# An antibody Fv against a DUF2470 protein from Rhizopus

A site that mixes charged and nonpolar side chains poses an awkward chemical problem: a binder must cover the greasy surface without stripping water from polar groups it cannot satisfy. This one belongs to a DUF2470 domain-containing protein from Rhizopus and comprises two helical segments and a C-terminal loop. Every structure and change in binding described here comes from computation, not measurement.

Target: MSDPILPHSPSISAYMSVHEATNLAYVRYFGQVDQATKATFKSLNARQFTLDYTLSDGTTGQVSIPFKTPLTDRQEVRPVLESMAKEAEDALGLVRKEMMFF

Starting Fv: VH: EVQLVESGGGLVQPGGSLRLSCAASGYTSSNLAMNWVRQAPGKGLEWMGWIYNKGNAAIYADSVKGRFTFSLDTSKSTAYLQMNSLRAEDTAVYYCAREEPKPSFAYWGQGTLVTVSS VL: DIQMTQSPSSLSASVGDRVTITCKASQNIYKYLAWYQQKPGKAPKALIYSADKLQSGVPYRFSGSGSGTDFTLTISSLQPEDFATYYCQQDNIPPFTFGQGTKVEIK

Co-folded model of the target and the binder:
Amino acid sequence: MSDPILPHSPSISAYMSVHEATNLAYVRYFGQVDQATKATFKSLNARQFTLDYTLSDGTTGQVSIPFKTPLTDRQEVRPVLESMAKEAEDALGLVRKEMMFF
Amino acid sequence: EVQLVESGGGLVQPGGSLRLSCAASGYTSSNLAMNWVRQAPGKGLEWMGWIYNKGNAAIYADSVKGRFTFSLDTSKSTAYLQMNSLRAEDTAVYYCAREEPKPSFAYWGQGTLVTVSS
Amino acid sequence: DIQMTQSPSSLSASVGDRVTITCKASQNIYKYLAWYQQKPGKAPKALIYSADKLQSGVPYRFSGSGSGTDFTLTISSLQPEDFATYYCQQDNIPPFTFGQGTKVEIK
């Protein structure tokens, strides 16, 4: 069984790149990179998504964040990413009015 | 308030080219993201694709992939649609549309008409 | 790609009527469905987002419902200014396809 998400990684990553604050929240909360100041959504597959980050001193890195369960279809991506964004925002004490739509 | 204004429409022969502009104003973000939507006379709306100024990210609908190119000039807050190898079925009103700050495509330009005819 | 099918293609109704328009997605799109109104010669106007949330400035006679694949736009009491074509659009996955439209004519 091929990965149902992987073929869509380029388009999903392009859309997620707009959501800079959300991407930073993923990196800081799920990625445990508290010092990150910038984040870019790079790729995903059914099991995880990957972001590049930058620290305040210009140092760069990459983190992969697993989904709680592997995604089974393309349509599941948006609701799962929105749910994870809400979890990260709540934990970091942020209040966002989303425009978290693809 | 966000405002979008399309320009550059007109009459062009089949096989020709045309460049449309979408000037954006009235928003507080330095990020420019834009959708293109077209509507043939008497027909429904067709999403054509999307572009974002970071990473030169763009997604094209299959109907226009290869013939149309999106671009941005962030210094002018303007999106461009380069149309090549135009066909009669490309005759339509072309809109730019944007979400943010309001959800969904809350902001539309007035549209610009492209007519492809001999 | 996800196809969006609207029903009916057109309808005629009197002022004060309750009007219902349906939209069916070919695949599950969860709640990621928007409705637009378009009057002749004008750009579309957003009415509903996330299936059932009213866009700011839209009269309360408009409402949306549904999730998954079956969605409904309701106009509780049709007004003369509601003569227009209505489109649904899925915004779960690109391409963000529109339904073919429903033309509402006032008797």

Numbering is sequential along each chain. Each trial mutates the best design so far, the parent.

At the start, heavy-chain CDR-H2 lies along the target's first helical segment, with Trp50 against Ala14, Tyr15 and Val18. Light-chain CDR-L1 and CDR-L3 cover the second, from target Arg74 to Glu82.

## Trial 1

Heavy-chain E99A with light-chain D91Y has an unfavorable predicted effect on binding. Both new residues reach target Phe101, but Tyr91 gives up the aspartate's salt bridge and backbone hydrogen bond to target Arg78, merely resting against it. The added packing apparently fails to cover that loss.

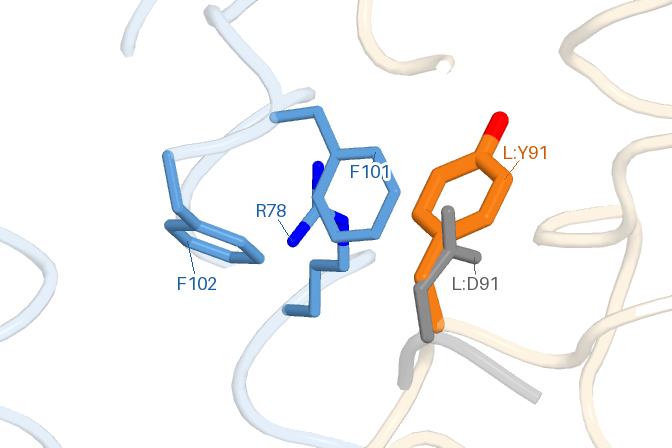
Light-chain D91Y with target Arg78, Phe101 and Phe102; in close-ups the old side chain is gray, the new one orange and the target's residues blue. Only one of the repeated predictions is pictured each time, with dashes for its possible hydrogen bonds; some don't hold up in repeat predictions, and the text doesn't count them.

## Trial 2

With heavy-chain W50M/P101F, the modelled interaction is undermined. Methionine abandons the indole's patch on target Ala14, Tyr15 and Val18 for Phe102, and the pose shifts. The new heavy-chain Phe101 only grazes target Glu98. A broad, flat ring probably suits this helix face better than a flexible chain.

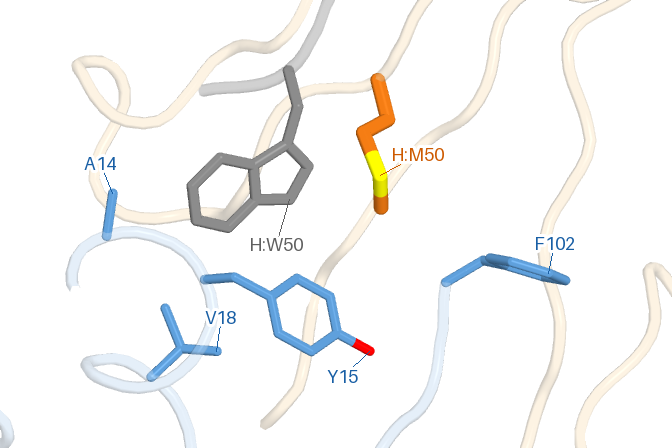
Heavy-chain W50M with target Ala14, Tyr15, Val18 and Phe102.

## Trial 3

Consider heavy-chain W50Y with light-chain D91Y/F96Y. Predicted affinity falls far below the parent's. The complex cannot be modelled reliably, so the cause is open, though heavy-chain Trp50 and light-chain Phe96 both contact target Tyr15 in the parent.

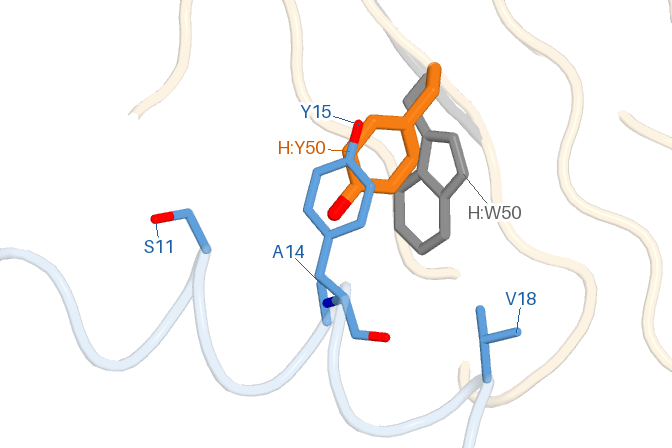
Heavy-chain W50Y, laid onto the parent's pose, with target Ser11, Ala14, Tyr15 and Val18.

## Trial 4

Heavy-chain Y52H with light-chain I93F is predicted to favor binding. Where Ile93 lay against target Arg74 and Gln75, Phe93 settles among Ile12, Tyr15, Met16, Val77, Arg78 and Leu81, a largely nonpolar pocket between the helices, and its backbone hydrogen-bonds to Arg74. His52 trades the tyrosine's hydrogen bond to target Glu20 for bonds to Ser17 and the Ala14 backbone. Light-chain Asp91 loses its salt bridge.

Filling the pocket is the likelier source of the gain, although neither mutation is tested alone. Both carry forward into the new parent.

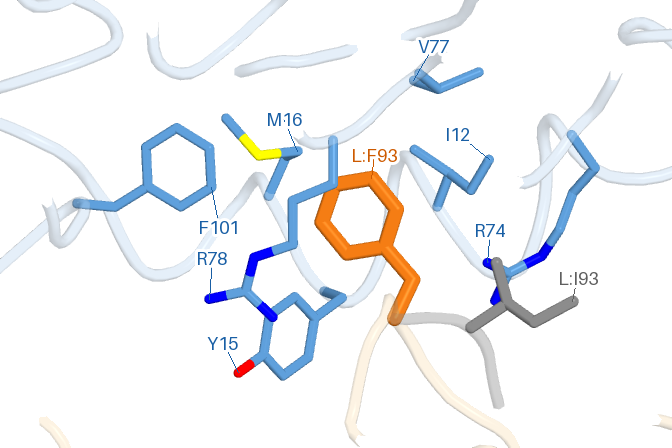
Light-chain I93F with target Ile12, Tyr15, Met16, Arg74, Val77, Arg78 and Phe101.

## Trial 5

Heavy-chain I59L and light-chain F96H together weaken the predicted interaction. Leu59 moves from target Ser11 to Tyr15, while His96 replaces ring packing against Tyr15 with a hydrogen bond. The pose shifts and salt bridges form elsewhere, but heavy-chain Glu99 loses the hydrogen bond it makes to Tyr15 in the parent. Extra polar contacts seem insufficient compensation.

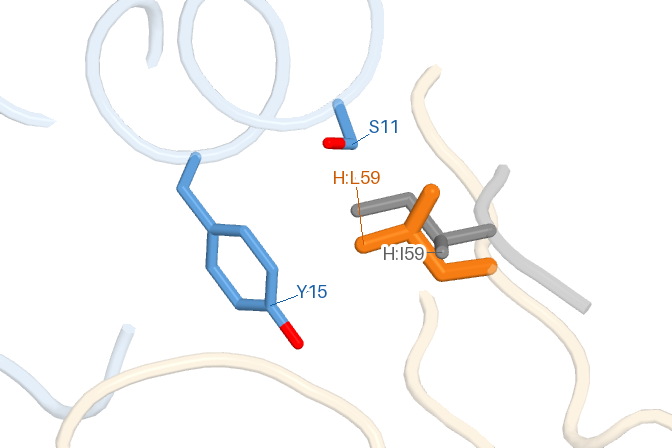
Heavy-chain I59L with target Ser11 and Tyr15.

## Trial 6

Take heavy-chain E99L/E100L with light-chain Y32N. Relative to the parent, computed affinity is greatly lowered. No dependable pose emerges. In the parent, Tyr32 spans target Arg78, Pro79 and Glu82 and hydrogen-bonds to the last; asparagine is probably too short for that. Leu99 also cannot keep the bond to target Tyr15.

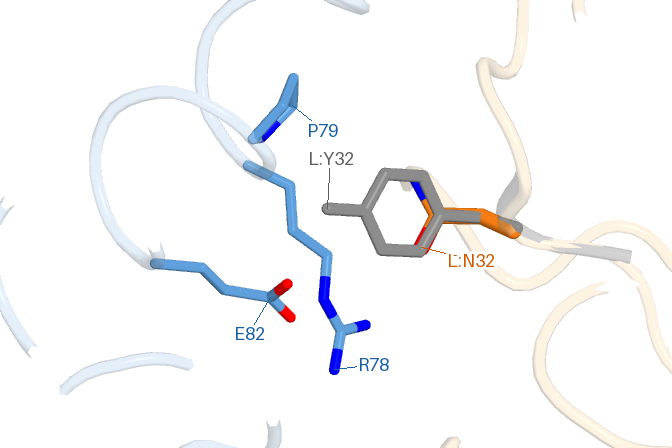
Light-chain Y32N, laid onto the parent's pose, with target Arg78, Pro79 and Glu82.

## Trial 7

The predicted effect of light-chain N28R/Y32L/N92H is strongly unfavorable. Leu32 still meets target Arg78 and Pro79 but, lacking a hydroxyl, loses Glu82. His92 hydrogen-bonds extensively to the target backbone, and Arg28 stays peripheral. The lost Glu82 contact is a plausible cause, though contacts also disappear along the first helix.

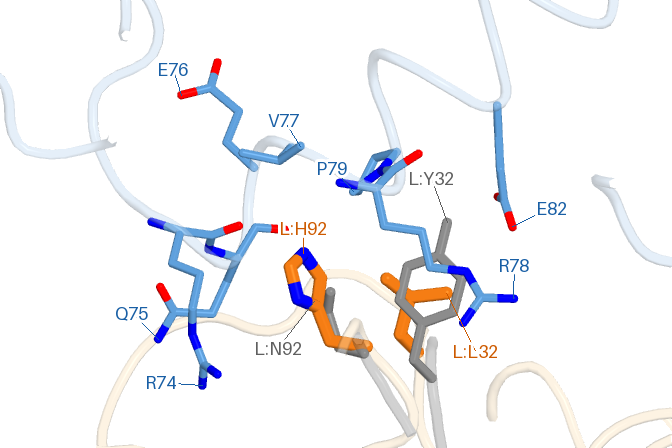
Light-chain N92H/Y32L with target Arg74 through Pro79 and Glu82.

## Trial 8

With heavy-chain P103F and light-chain Y30R/P94A, the computed interaction is severely undermined. The pose is too uncertain to read. In the parent, Tyr30 covers target Gln75, Glu76 and Pro79, and Pro94 rests against Tyr15. Replacing two prolines may also loosen the CDR3 loops.

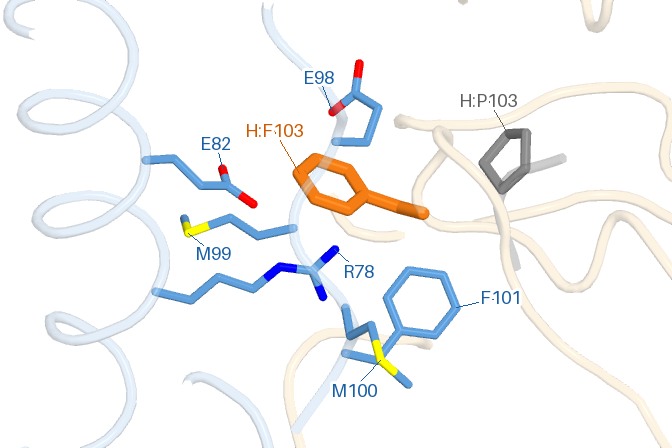
Heavy-chain P103F with target Arg78, Glu82 and Glu98 through Phe101.

## Trial 9

Now consider light-chain Y30H/N92D/F93E. Predicted affinity drops steeply. There is no trustworthy pose, but Glu93 would put a charge in the pocket that phenylalanine fills, and Asp92 lacks the amide with which asparagine donates to the target Gln75 backbone. Either could be costly, as could losing Tyr30.

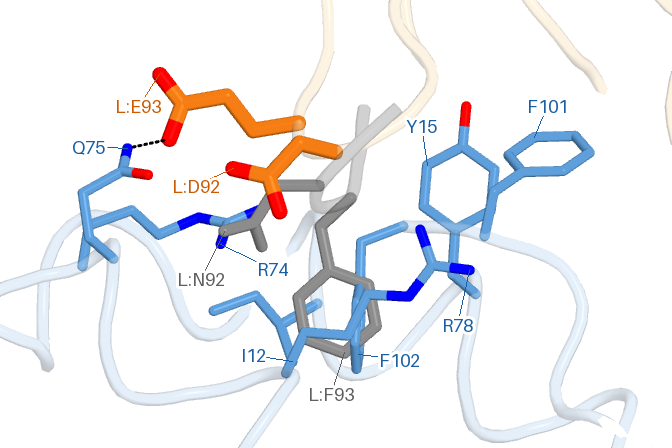
Light-chain F93E/N92D with target Ile12, Tyr15, Arg74, Gln75, Arg78, Phe101 and Phe102.

## Trial 10

Heavy-chain S104V with light-chain D91Y is predicted to be about neutral for binding. Position 104 has no stable contact either way, and Tyr91 keeps the backbone hydrogen bond to target Arg78. Unlike in trial 1, the parent has no salt bridge here to lose, which may explain the tolerance. The parent stays.

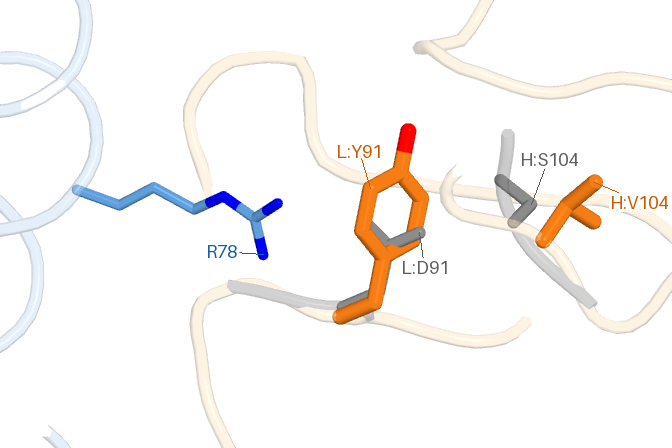
Light-chain D91Y and heavy-chain S104V with target Arg78.

## Trial 11

Heavy-chain I59N and light-chain Y32A/S50T leave the modelled interaction much weaker. Ala32 only brushes target Arg78, losing Pro79 and Glu82. Asn59 lets go of target Ser11, and Thr50, like the serine, makes no lasting contact. Packing is thus removed from both helices with nothing in return.

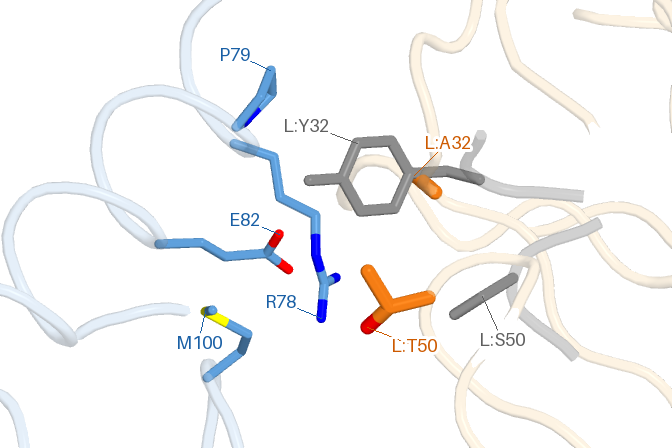
Light-chain Y32A/S50T with target Arg78, Pro79, Glu82 and Met100.

## Trial 12

Take light-chain Q27K/Y32M/D91T. Against the parent, expected affinity is sharply lowered. Lys27 and Thr91 do much as their predecessors did. Met32, like leucine, reaches target Arg78 and Pro79 but not Glu82, and light-chain Phe93 loses target Leu81 and its bond to Arg74. Nonpolar bulk alone seems inadequate at position 32.

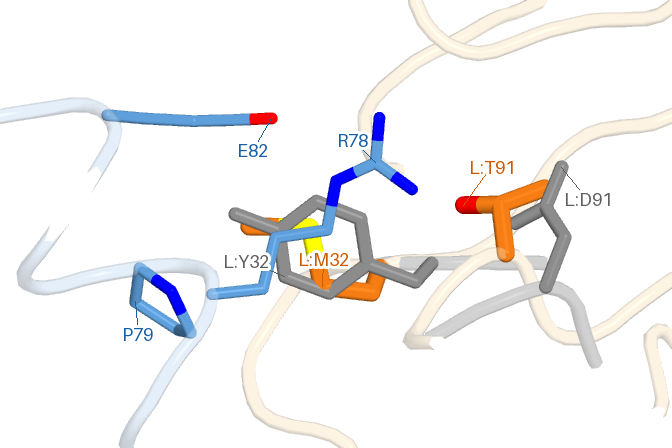
Light-chain Y32M/D91T with target Arg78, Pro79 and Glu82.

## Trial 13

Heavy-chain P101G with light-chain D91Y has an essentially neutral predicted effect. Gly101 skims target Met99, where proline had no stable contact, and Tyr91 again preserves the backbone bond to target Arg78. Heavy-chain hydrogen bonds to target Ser17 and Tyr15 vanish at little apparent cost. The parent is retained.

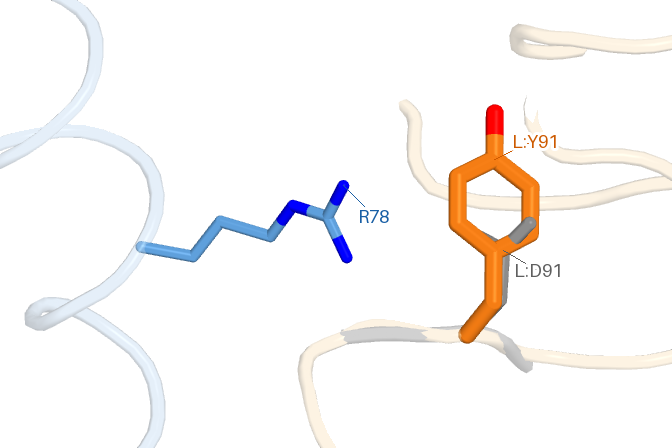
Light-chain D91Y with target Arg78.

## Trial 14

With heavy-chain P103R and light-chain Y30I/P95S, the predicted interaction is greatly weakened. Ile30 keeps target Pro79 but lacks the tyrosine's reach to Gln75 and Glu76. Neither Arg103 nor Ser95 engages the target. Light-chain Phe93 loses target Ile12 and Leu81, perhaps because the nearby Pro95 helped shape its loop.

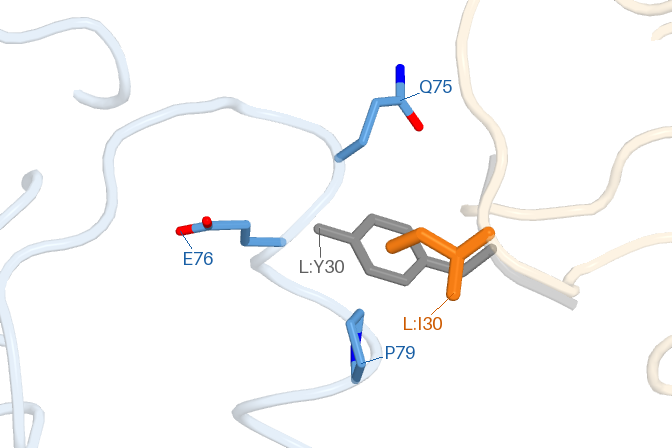
Light-chain Y30I with target Gln75, Glu76 and Pro79.

## Trial 15

Consider heavy-chain A33E/E99F with light-chain D91Y. Relative to the parent, predicted affinity is raised. Phe99 gives up the glutamate's hydrogen bond to target Tyr15 and meets target Phe102, as do light-chain Tyr91 and Phe96. Heavy-chain Pro101 now lies against target Met99 and Phe101, while Glu33, like the alanine, has no stable contact.

D91Y brought no gain in its earlier combinations, so the benefit may come from the aromatic rings gathering around the target's terminal residue. All three mutations pass into the new parent.

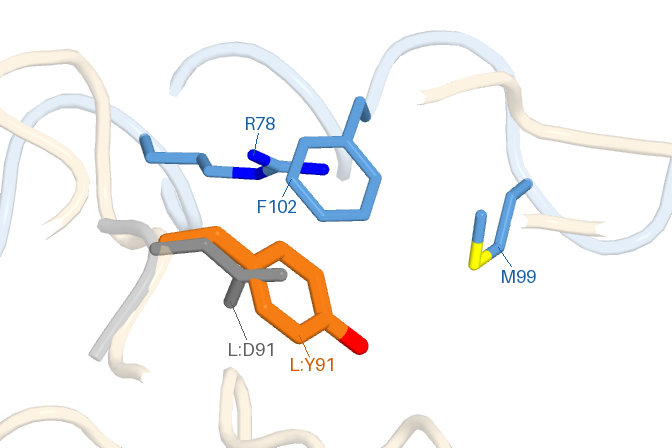
Light-chain D91Y with target Arg78, Met99 and Phe102.

## Trial 16

Light-chain Y32E/K53R is predicted to be highly unfavorable for binding. Glu32 forms a salt bridge with target Arg78 but surrenders Pro79 and Glu82, and Arg53 loses the lysine's contact with target Glu98. The pose shifts, and heavy-chain Phe99 and Pro101 come away from the C-terminal loop. An ion pair appears a poor substitute for the tyrosine.

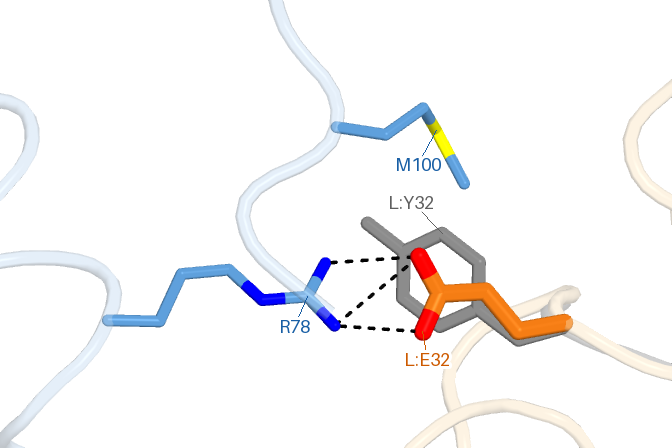
Light-chain Y32E, with the parent laid onto the new pose, beside target Arg78 and Met100.

## Trial 17

With heavy-chain H52Y/F99E and light-chain Y91L, the modelled interaction is weakened. Tyr52 and Glu99 recover their hydrogen bonds to target Glu20 and Tyr15, respectively. However, neither Glu99 nor Leu91 holds target Phe102, and heavy-chain Pro101 loses the loop too. This supports, without isolating, the value of the aromatic cluster.

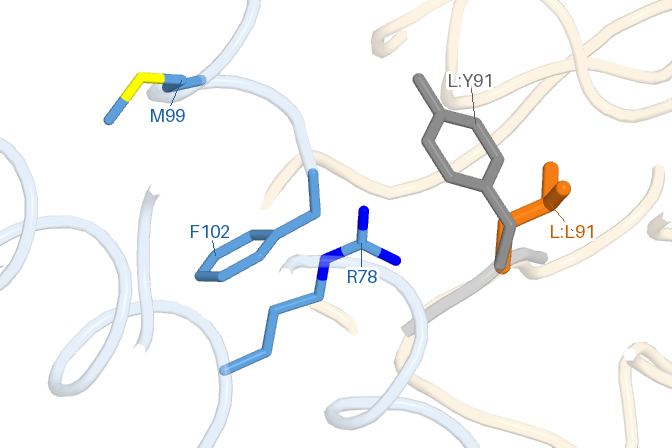
Light-chain Y91L with target Arg78, Met99 and Phe102.

## The resulting design

The best design comes from trial 15 and carries heavy-chain A33E/Y52H/E99F and light-chain D91Y/I93F. It is predicted to bind far better than the starting Fv, with a confidently modelled interface.

Final Fv: VH: EVQLVESGGGLVQPGGSLRLSCAASGYTSSNLEMNWVRQAPGKGLEWMGWIHNKGNAAIYADSVKGRFTFSLDTSKSTAYLQMNSLRAEDTAVYYCARFEPKPSFAYWGQGTLVTVSS VL: DIQMTQSPSSLSASVGDRVTITCKASQNIYKYLAWYQQKPGKAPKALIYSADKLQSGVPYRFSGSGSGTDFTLTISSLQPEDFATYYCQQYNFPPFTFGQGTKVEIK

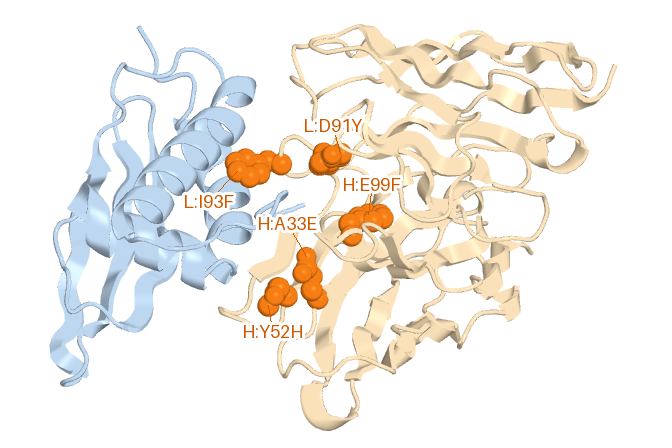
The whole final complex, with the target pale blue, the binder pale orange and side chains that differ from the start as orange spheres.

## What this target wants

The predictions favor aromatic side chains at the core, though every trial changes several positions and individual roles remain inferences. Light-chain Phe93 fills the pocket between the helices. Heavy-chain Phe99 joins light-chain Tyr91 and Phe96 around target Phe102, and heavy-chain Trp50 covers target Ala14, Tyr15 and Val18, with Ile59 alongside.

On the second helix, the models favor tyrosine at light-chain positions 30 and 32. Both rings meet target Pro79, and Tyr32 also hydrogen-bonds to Glu82; every variant replacing either is predicted to bind far worse. Light-chain Asn92 and the CDR-L3 backbone supply hydrogen bonds to target Arg74, Gln75 and Arg78, while heavy-chain Lys54 and Lys102 pair with target Glu20 and Glu98.

The predictions argue against shrinking these rings, putting charge in the interhelical pocket, replacing the CDR-L3 prolines, or trading broad packing for an extra hydrogen bond or salt bridge.